# Tuning an antibody against a helix-turn-helix protein

The surface this antibody covers is a patch of helices and neighbouring loops, where charged side chains lie among isoleucines and a valine. It belongs to a helix-turn-helix domain-containing protein from Enterobacterales.

Target sequence: MVNNRSFVERFSIKINDIRVEKNLTIEQLADLASVHRTTIGLIIRNERSPSLQMAKQITDALGIHLSEIIAQIEVEIEIDKGID

Starting antibody Fv: VH: EVQLQQSGAELVKPGASVKLSCTASGFPSRYHESHWVKQRPEKGLEWIGRIYPEDDYTKYDPKFQDKATITADTSSNTAYLQLSSLTSEDTAVYYCAGSYYSAMEYWGQGTTLTVSS VL: DIQMTQSPASLSASVGETVTITCRASGNVENYLAWYQQKQGKSPQLLVYNVNNLEDGVPSRFSGSGSGTQYSLKINSLQPEDFGSYYCQHYLKGYSTFGGGTKLEIK

Computed backbone of the complex, before any changes:
């Protein structure tokens, strides 16, 4: 069964799941990442795509490497398409 | 377990306003979007709008933009639907529903609103 | 504004039959499409999200398919509890619209 979520949507879900797990507010994540609170809100709702630099700032603030998030997403996409 | 408990039935006169409530339990509302959906007797479902309570970010169907106001109080895990300038066309059951990045996974029991002179 | 046109509006079928309900969008909904069941007097319940993913607890006789502007819900081997109303819904970019509904009645 194919999951039809886009790469960017999967990124938004993963970073927001980590934020929630760590009990961080949108404001707290914004402060840690040096990104505006409004922009964090739009990104986690998948209403704006982050720049590469902004994605790195967010993942660093969450204590995970951007490369790890990207790798997880790419594996998920391949599994959903039956490629592996 | 997630539950959405809606406020009780309302009987109101034309021209009045009403505020319906929806209280979530089982997870904080700040992590989920709250939706409101209208269903008139013997009719289908109409999406009114939604709110992301943590930052009060809202979107509405254009048909309801001048009729409905959606708010939330994260401290009480409650979302509200205010309807203004009520007419007989507003007589319906109103549902709240919750979502997390997708379709509406959780639904309240519905609140019946009757607008009658 | 993406409008959802659902067909048929009503459908009579017998237990054991297979039925298909369709939903056409006026624009591409990018697979952000769900199906709901509403039994008389009850709240709607999510059946399928993102075109073809069954919600937990939904029987495997339900299946969703489609892409772009054309989507379908198939119910294999109808059971007595499957009679009721069905709605499609898109949720593209934080907006939503429901289809007009399909009332599935026992023949």
């Amino acid at each position: 069964m194919v999951n039809n979520r886009s790469f960017v949507e999967r990124f938004s879900i993963k970073i927001n799941d980590i934020r929630v797990e760590k009990n961080l507010t949108i404001e707290q994540l914004a402060d840690l990442a040096s990104v505006h609170r409004t922009t964090i809100g739009l990104i986690i709702r998948n209403e704006r795509s982050p720049s590469l630099q902004m994605a790195k700032q967010i993942t660093d603030a969450l204590g995970i490497h951007l490369s790890e998030i990207i790798a997880q997403i790419e594996v998920e996409i391949e599994i959903d398409k039956g490629i592996d | 377990e997630v539950q959405l408990q809606q406020s009780g039935a309302e009987l109101v006169k034309p021209g009045a306003s009403v505020k319906l409530s929806c209280t979530a339990s089982g997870f904080p509302s700040r992590y989920h979007e709250s939706h409101w959906v209208k269903q008139r007797p013997e009719k289908g479902l109409e999406w009114i709008g939604r709110i992301y309570p943590e930052d009060d970010y809202t979107k509405y169907d254009p048909k309801f933009q001048d009729k409905a106001t959606i708010t939330a109080d994260t401290s009480s895990n409650t979302a509200y639907l205010q309807l203004s300038s009520l007419t007989s066309e507003d007589t319906a059951v109103y549902y709240c529903a919750g979502s997390y990045y997708s379709a509406m996974e959780y639904w309240g029991q519905g609140t019946t609103l009757t607008v009658s002179s | 504004d993406i409008q959802m046109t659902q067909s048929p509006a009503s459908l009579s079928a017998s237990v054991g039959e297979t039925v298909t309900i369709t939903c056409r969008a006026s624009g591409n909904v990018e697979n952000y499409l769900a199906w709901y069941q509403q039994k008389q007097g009850k709240s709607p319940q999510l059946l399928v999200y993102n075109v073809n993913n069954l919600e937990d607890g939904v029987p495997s006789r339900f299946s969703g398919s489609g892409s772009g502007t054309q989507y379908s819900l198939k119910i294999n081997s109808l059971q007595p509890e499957d009679f009721g109303s069905y709605y499609c819904q898109h949720y593209l970019k934080g907006y939503s619209t429901f289809g007009g509904g399909t009332k599935l009645e026992i023949k």

Numbering is sequential along each chain. Antibody residues are marked heavy or light, and all others belong to the target. Initially, heavy CDR2 faces Arg19, Ile26, Arg45 and Glu47, heavy CDR3 covers Ile13, Asn16, Asp17 and Ile44, and light CDR1 reaches Glu9.

Every structure and binding outcome here is computed, not measured. Each variant is built on, and compared with, the best design so far: the baseline.

1. Q: Heavy Ser102 only grazes Arg5. Would you expect heavy Ser102Asp to destabilise the complex? A: Yes, severe destabilisation is predicted. No reliable binding pose emerges, so the cause is uncertain, though nearby Glu9 might repel the new carboxylate.

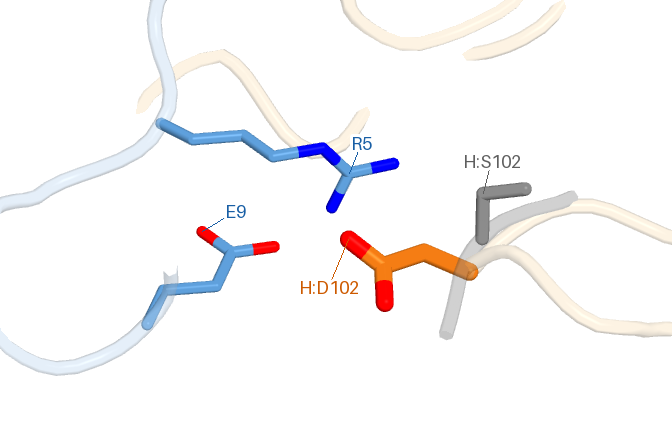
Heavy Ser102Asp laid onto the baseline pose near Arg5 and Glu9, with the old side chain gray, the new one orange and target residues blue. These views use one predicted model apiece and draw its polar contacts as dashes; the text goes by what most predictions agree on, which may be fewer bonds.

2. Q: Light Asn31 brushes Asn4, and light Tyr32 hydrogen-bonds to Glu9. True or false: with light Asn31Tyr/Tyr32Lys, the antibody binds less well? A: False; it is predicted to bind better and becomes the baseline. The new tyrosine rests against Asn4, and the lysine forms a salt bridge with Glu9. Broader packing, charge pairing or both could be responsible.

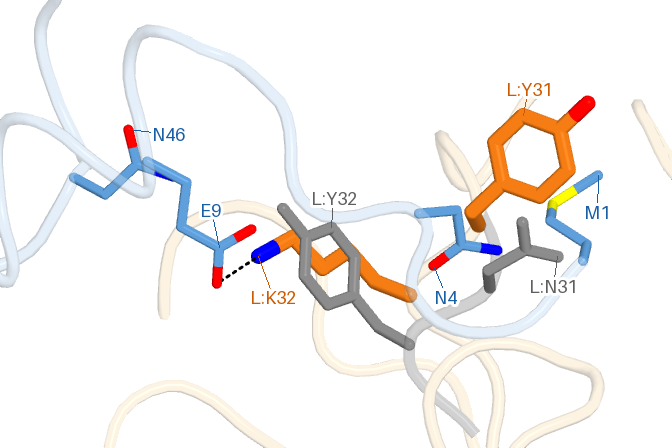
Light Asn31Tyr/Tyr32Lys beside Asn4 and Glu9.

3. Q: Heavy Arg50 pairs with Glu47 but sits near the similarly charged Arg45. Does heavy Arg50Val sacrifice binding strength? A: No, predicted strength is roughly preserved, and the baseline stays. Valine makes no lasting target contact, so losing an attraction and a repulsion together may even out.

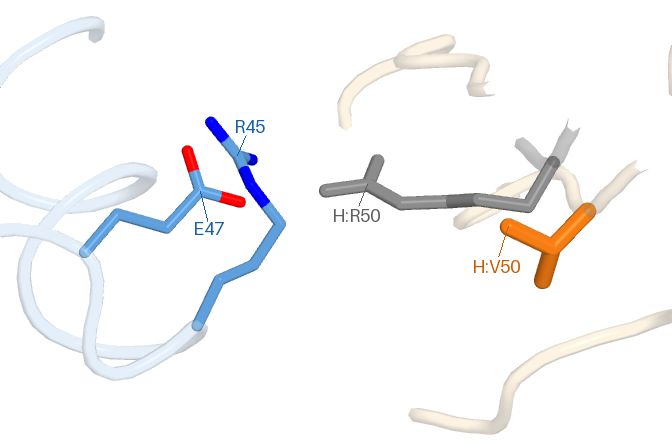
Heavy Arg50Val with Arg45 and Glu47.

4. Q: Heavy Glu54 forms a salt bridge with Arg19 and leans on Ile26. Gain, loss or no change from heavy Glu54Asp? A: A large predicted gain, and a new baseline. Aspartate keeps both contacts, adding packing against Thr25 and a hydrogen bond to the Ile26 backbone. Heavy Arg30 now reaches Thr25, while heavy Tyr31 meets Arg19 and bonds to the Leu24 backbone. The shorter acid probably lets both antibody loops settle closer.

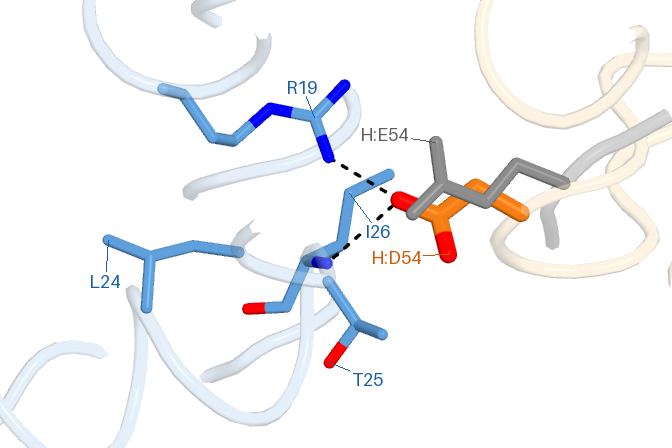
Heavy Glu54Asp among Arg19, Leu24, Thr25 and Ile26.

5. Q: Heavy Asp54 holds Arg19, Thr25 and Ile26, while light Asn50 skims Arg5. Would you expect heavy Asp54Tyr/light Asn50Thr to destabilise the complex? A: Yes, greatly, in the prediction. The antibody cannot be placed dependably. A bulky, neutral ring probably fits the aspartate's site poorly, although the light substitution may contribute.

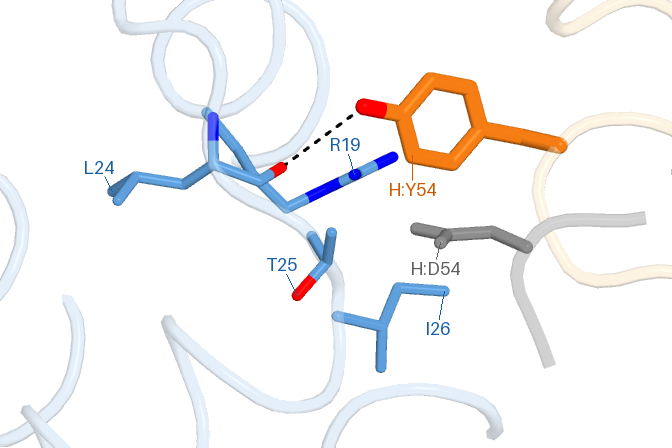
Heavy Asp54Tyr with Arg19, Thr25 and Ile26.

6. Q: Heavy Tyr57 lies against Arg45 and hydrogen-bonds to Glu47. Heavy Tyr101 nestles among Ile13, Asn16 and Ile44, with hydrogen bonds to Arg5, Asn16 and the Ile44 backbone. True or false: heavy Tyr57Leu/Tyr101Phe binds less well than the baseline? A: True, modelled binding is far weaker. Leucine hardly reaches Arg45, and phenylalanine shifts to Glu9, Ser12, Ile13, Arg45 and Asn46 without those hydrogen bonds. Either missing hydroxyl could matter.

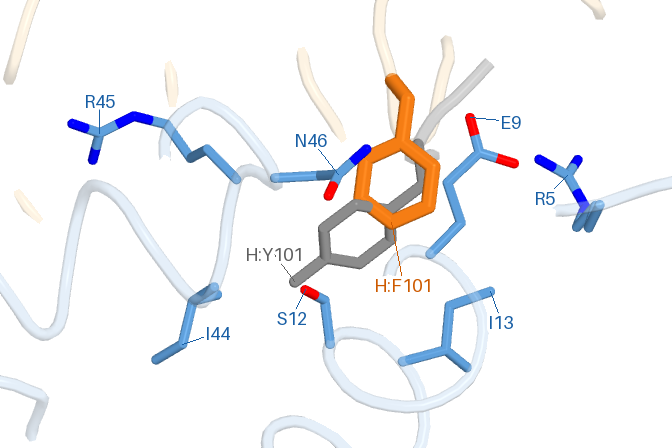
Heavy Tyr101Phe near Ile13, Ile44 and Arg45, with the old antibody laid onto the new pose.

7. Q: Heavy Pro53 has no persistent target contact, and light Tyr31 rests on Asn4. Does heavy Pro53Phe/light Tyr31Asn sacrifice binding strength? A: Yes, predicted strength drops sharply. The asparagine still meets Asn4 and the phenylalanine finds no partner, but heavy Arg30 and heavy Asp54 both lose Thr25. Proline may help shape its loop, though this pair cannot establish that.

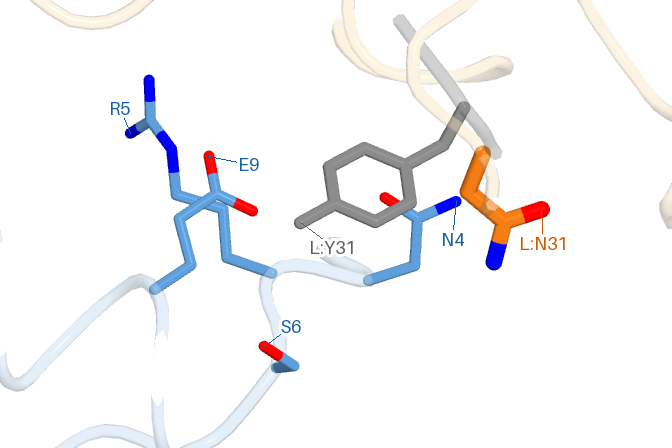
Light Tyr31Asn near Asn4, Arg5 and Glu9.

8. Q: Heavy Tyr31 covers Arg19 and Val20 and hydrogen-bonds to Asn23 and the Leu24 backbone; light Tyr31 touches Asn4. Gain, loss or no change from heavy Tyr31Val/light Tyr31Phe? A: A large computed loss. Phenylalanine retains Asn4, but valine loses hold of the target, and heavy Tyr52 releases Arg19 and Ile26. Valine's short reach is a plausible cause, though it is not tested alone.

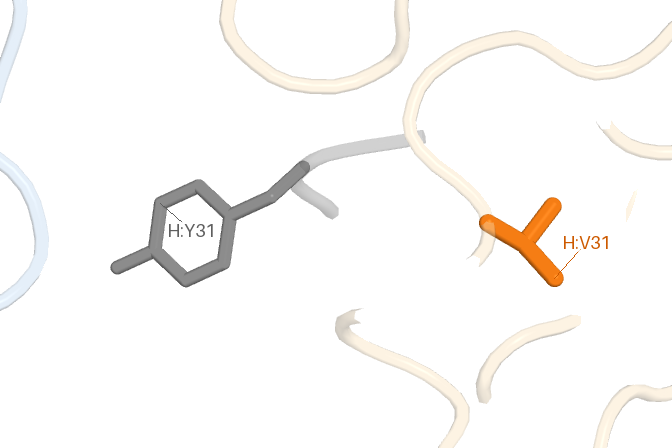
Heavy Tyr31Val, with the old antibody laid onto the new pose and no target residue close enough to draw.

9. Q: Heavy Asp54 pairs with Arg19 beside Thr25 and Ile26, and light Tyr31 contacts Asn4. Would you expect heavy Asp54Asn/light Tyr31Leu to destabilise the complex? A: Yes, the modelled complex is much less stable, with no convincing pose. Asparagine has aspartate's size without its charge, which suggests the salt bridge matters, but leucine may share the blame.

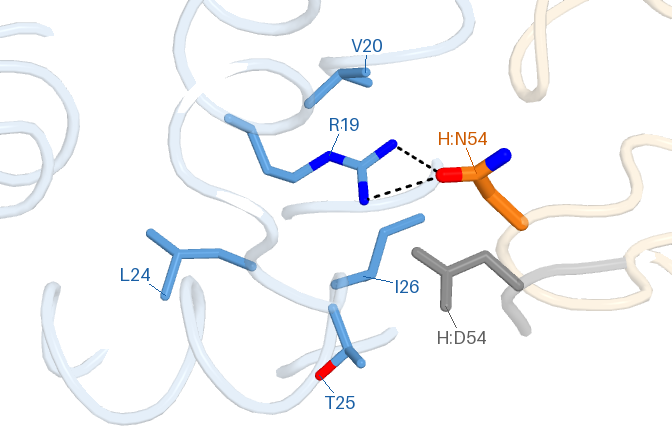
Heavy Asp54Asn with Arg19, Thr25 and Ile26.

10. Q: Heavy Ser29 makes no sustained target contact, while heavy Tyr57 engages Arg45 and Glu47. True or false: heavy Ser29Leu/Tyr57Asp weakens binding? A: False; predicted binding improves, making this the baseline. Aspartate stays against Arg45 and adds a salt bridge to it, perhaps outweighing repulsion from nearby Glu47. Leucine finds no steady partner, although it could help indirectly.

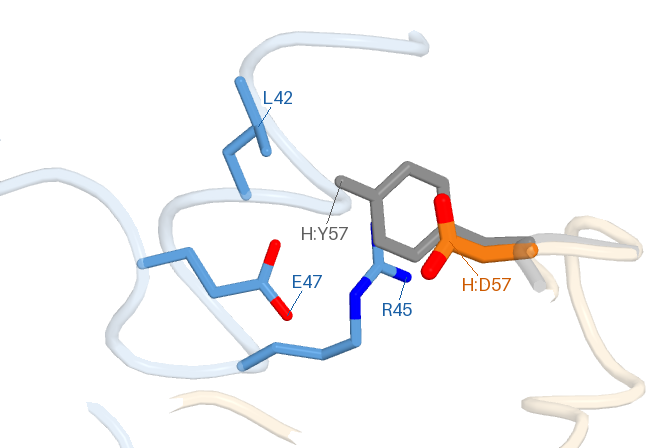
Heavy Tyr57Asp beside Leu42, Arg45 and Glu47.

11. Q: Heavy Tyr52 hydrogen-bonds to Arg19 and lies against Ile26 and Arg45; heavy Asp54 also grips Arg19 and Ile26. Does heavy Tyr52Trp/Asp54Ile sacrifice binding strength? A: Yes, the predicted loss is severe, and no trustworthy pose remains. Replacing two polar partners of Arg19 with larger, greasier groups probably spoils both fit and charge pairing.

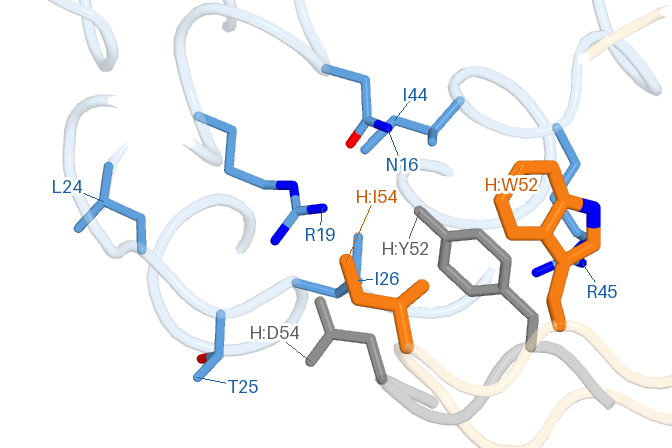
Heavy Tyr52Trp/Asp54Ile with Arg19, Ile26 and Arg45.

12. Q: Heavy Tyr52 spans Arg19, Ile26 and Arg45, while heavy Ser102 just reaches Arg5. Gain, loss or no change from heavy Tyr52Pro/Ser102Tyr? A: A steep predicted loss, with the pose too uncertain to read contacts. Proline removes the aromatic ring and could distort its loop, while the new tyrosine might crowd its neighbours.

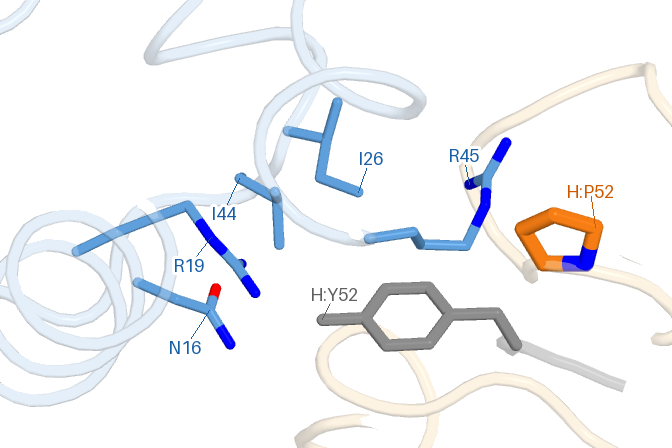
Heavy Tyr52Pro with Arg19, Ile26 and Arg45.

13. Q: Heavy Asp54 links Arg19, Thr25 and the Ile26 backbone. Would you expect heavy Asp54Glu to destabilise the complex? A: Yes, computed stability falls a long way. The Arg19 salt bridge survives, but the Thr25 packing and Ile26 backbone bond vanish, as does heavy Tyr31's bond to Leu24. This mirrors variant 4: with charge unchanged, length appears decisive.

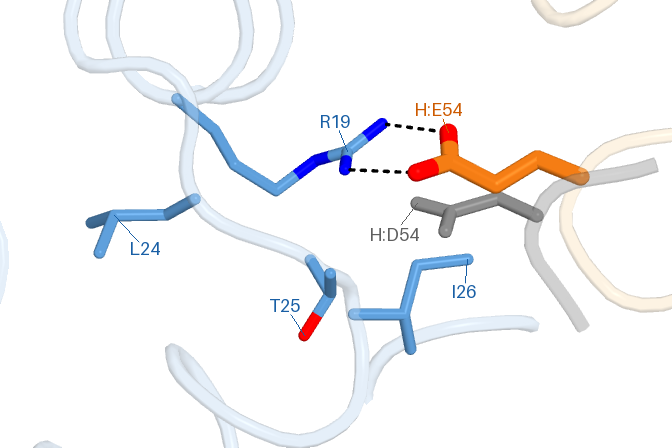
Heavy Asp54Glu among Arg19, Leu24, Thr25 and Ile26.

14. Q: Heavy Arg30 leans on Thr25, and heavy Asp57 pairs with Arg45 near Glu47. True or false: heavy Arg30Lys/Asp57Glu binds less well than the baseline? A: True, by a wide predicted margin. Glutamate keeps the aspartate's contacts, but lysine loses Thr25, and heavy Tyr31 and heavy Tyr52 lose contacts with Arg19. Both charges are conserved, so shape is the likely problem at one or both sites.

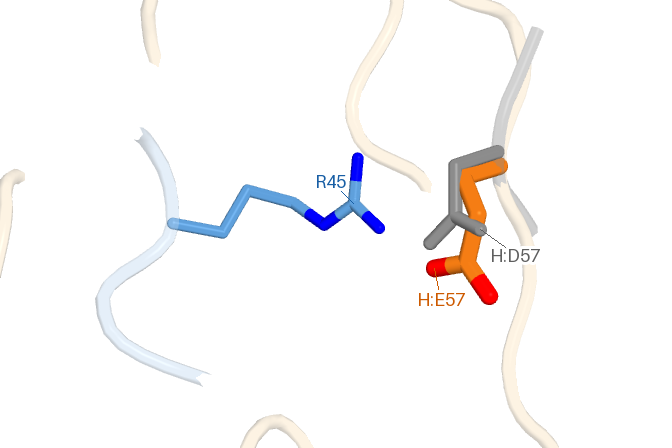
Heavy Asp57Glu beside Arg45.

15. Q: Heavy Tyr31 sits on Arg19 and Val20 and bonds to the Leu24 backbone. Does heavy Tyr31Arg sacrifice binding strength? A: Yes, modelled strength falls greatly. Arginine keeps Val20 and gains a salt bridge with Asp17, but gives up Arg19 and Leu24, and neighbouring contacts with Thr25 and Ile26 go too. The new charge pair apparently cannot replace the tyrosine's ring and hydroxyl.

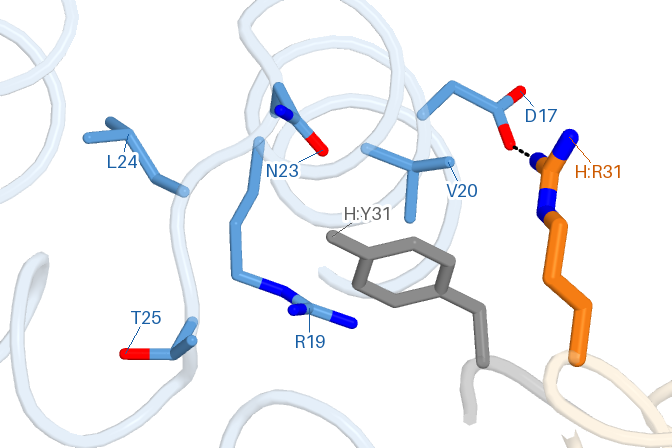
Heavy Tyr31Arg with Asp17, Arg19, Val20 and Leu24.

16. Q: Heavy Asp55 touches Ile26 and pairs with Arg45, while heavy Tyr100 hydrogen-bonds to Asn16 and Asp17. Gain, loss or no change from heavy Asp55Asn/Tyr100Asp? A: A major predicted loss, leaving the pose unresolved. Neutralising a partner of Arg45 and placing an acid near Asp17 could each be costly.

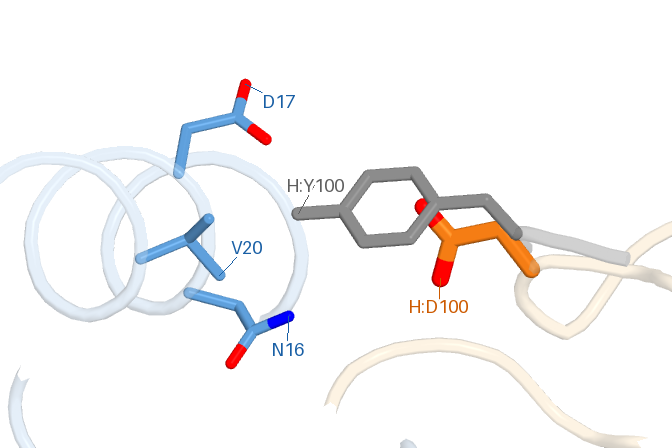
Heavy Tyr100Asp laid onto the baseline pose near Asn16, Asp17 and Val20.

The best design overall is variant 10, which carries heavy Ser29Leu/Glu54Asp/Tyr57Asp and light Asn31Tyr/Tyr32Lys. It is predicted to bind far better than the start, through a confidently modelled interface.

Final sequence: VH: EVQLQQSGAELVKPGASVKLSCTASGFPLRYHESHWVKQRPEKGLEWIGRIYPDDDDTKYDPKFQDKATITADTSSNTAYLQLSSLTSEDTAVYYCAGSYYSAMEYWGQGTTLTVSS VL: DIQMTQSPASLSASVGETVTITCRASGNVEYKLAWYQQKQGKSPQLLVYNVNNLEDGVPSRFSGSGSGTQYSLKINSLQPEDFGSYYCQHYLKGYSTFGGGTKLEIK

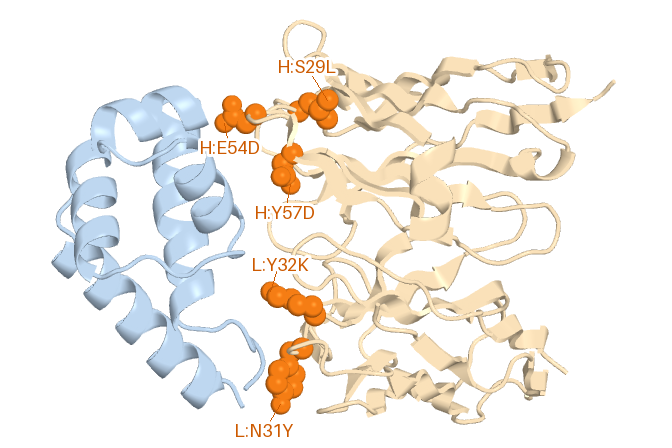
The final complex, with the target pale blue, the antibody pale orange and side chains that differ from the start as orange spheres.

On this target, the predictions favor short acids facing the arginines. The clearest case is heavy Asp54, which meets both Arg19 and the Ile26 backbone. Heavy Asp55 and heavy Asp57 pair with Arg45, while heavy Lys59 and light Lys32 complement Glu47 and Glu9, though their individual contributions are not isolated.

The favored design also keeps tyrosines that combine packing with hydrogen bonding: heavy Tyr31 and heavy Tyr52 around Arg19, and heavy Tyr101 among Ile13, Asn16 and Ile44. Heavy Tyr100 bonds to Asn16 and Asp17, while heavy Arg30 and light Tyr31 add packing at Thr25 and Asn4.

Heavy position 50 tolerates valine, but the predictions argue against a longer acid at heavy 54, arginine at heavy 31 and aspartate at heavy 102. Paired substitutions also caution against neutralising heavy Asp54 or disturbing heavy Pro53 and the tyrosines of heavy CDR3. Matching charge appears to help only when the side chain also preserves the close fit along Leu24, Thr25 and Ile26.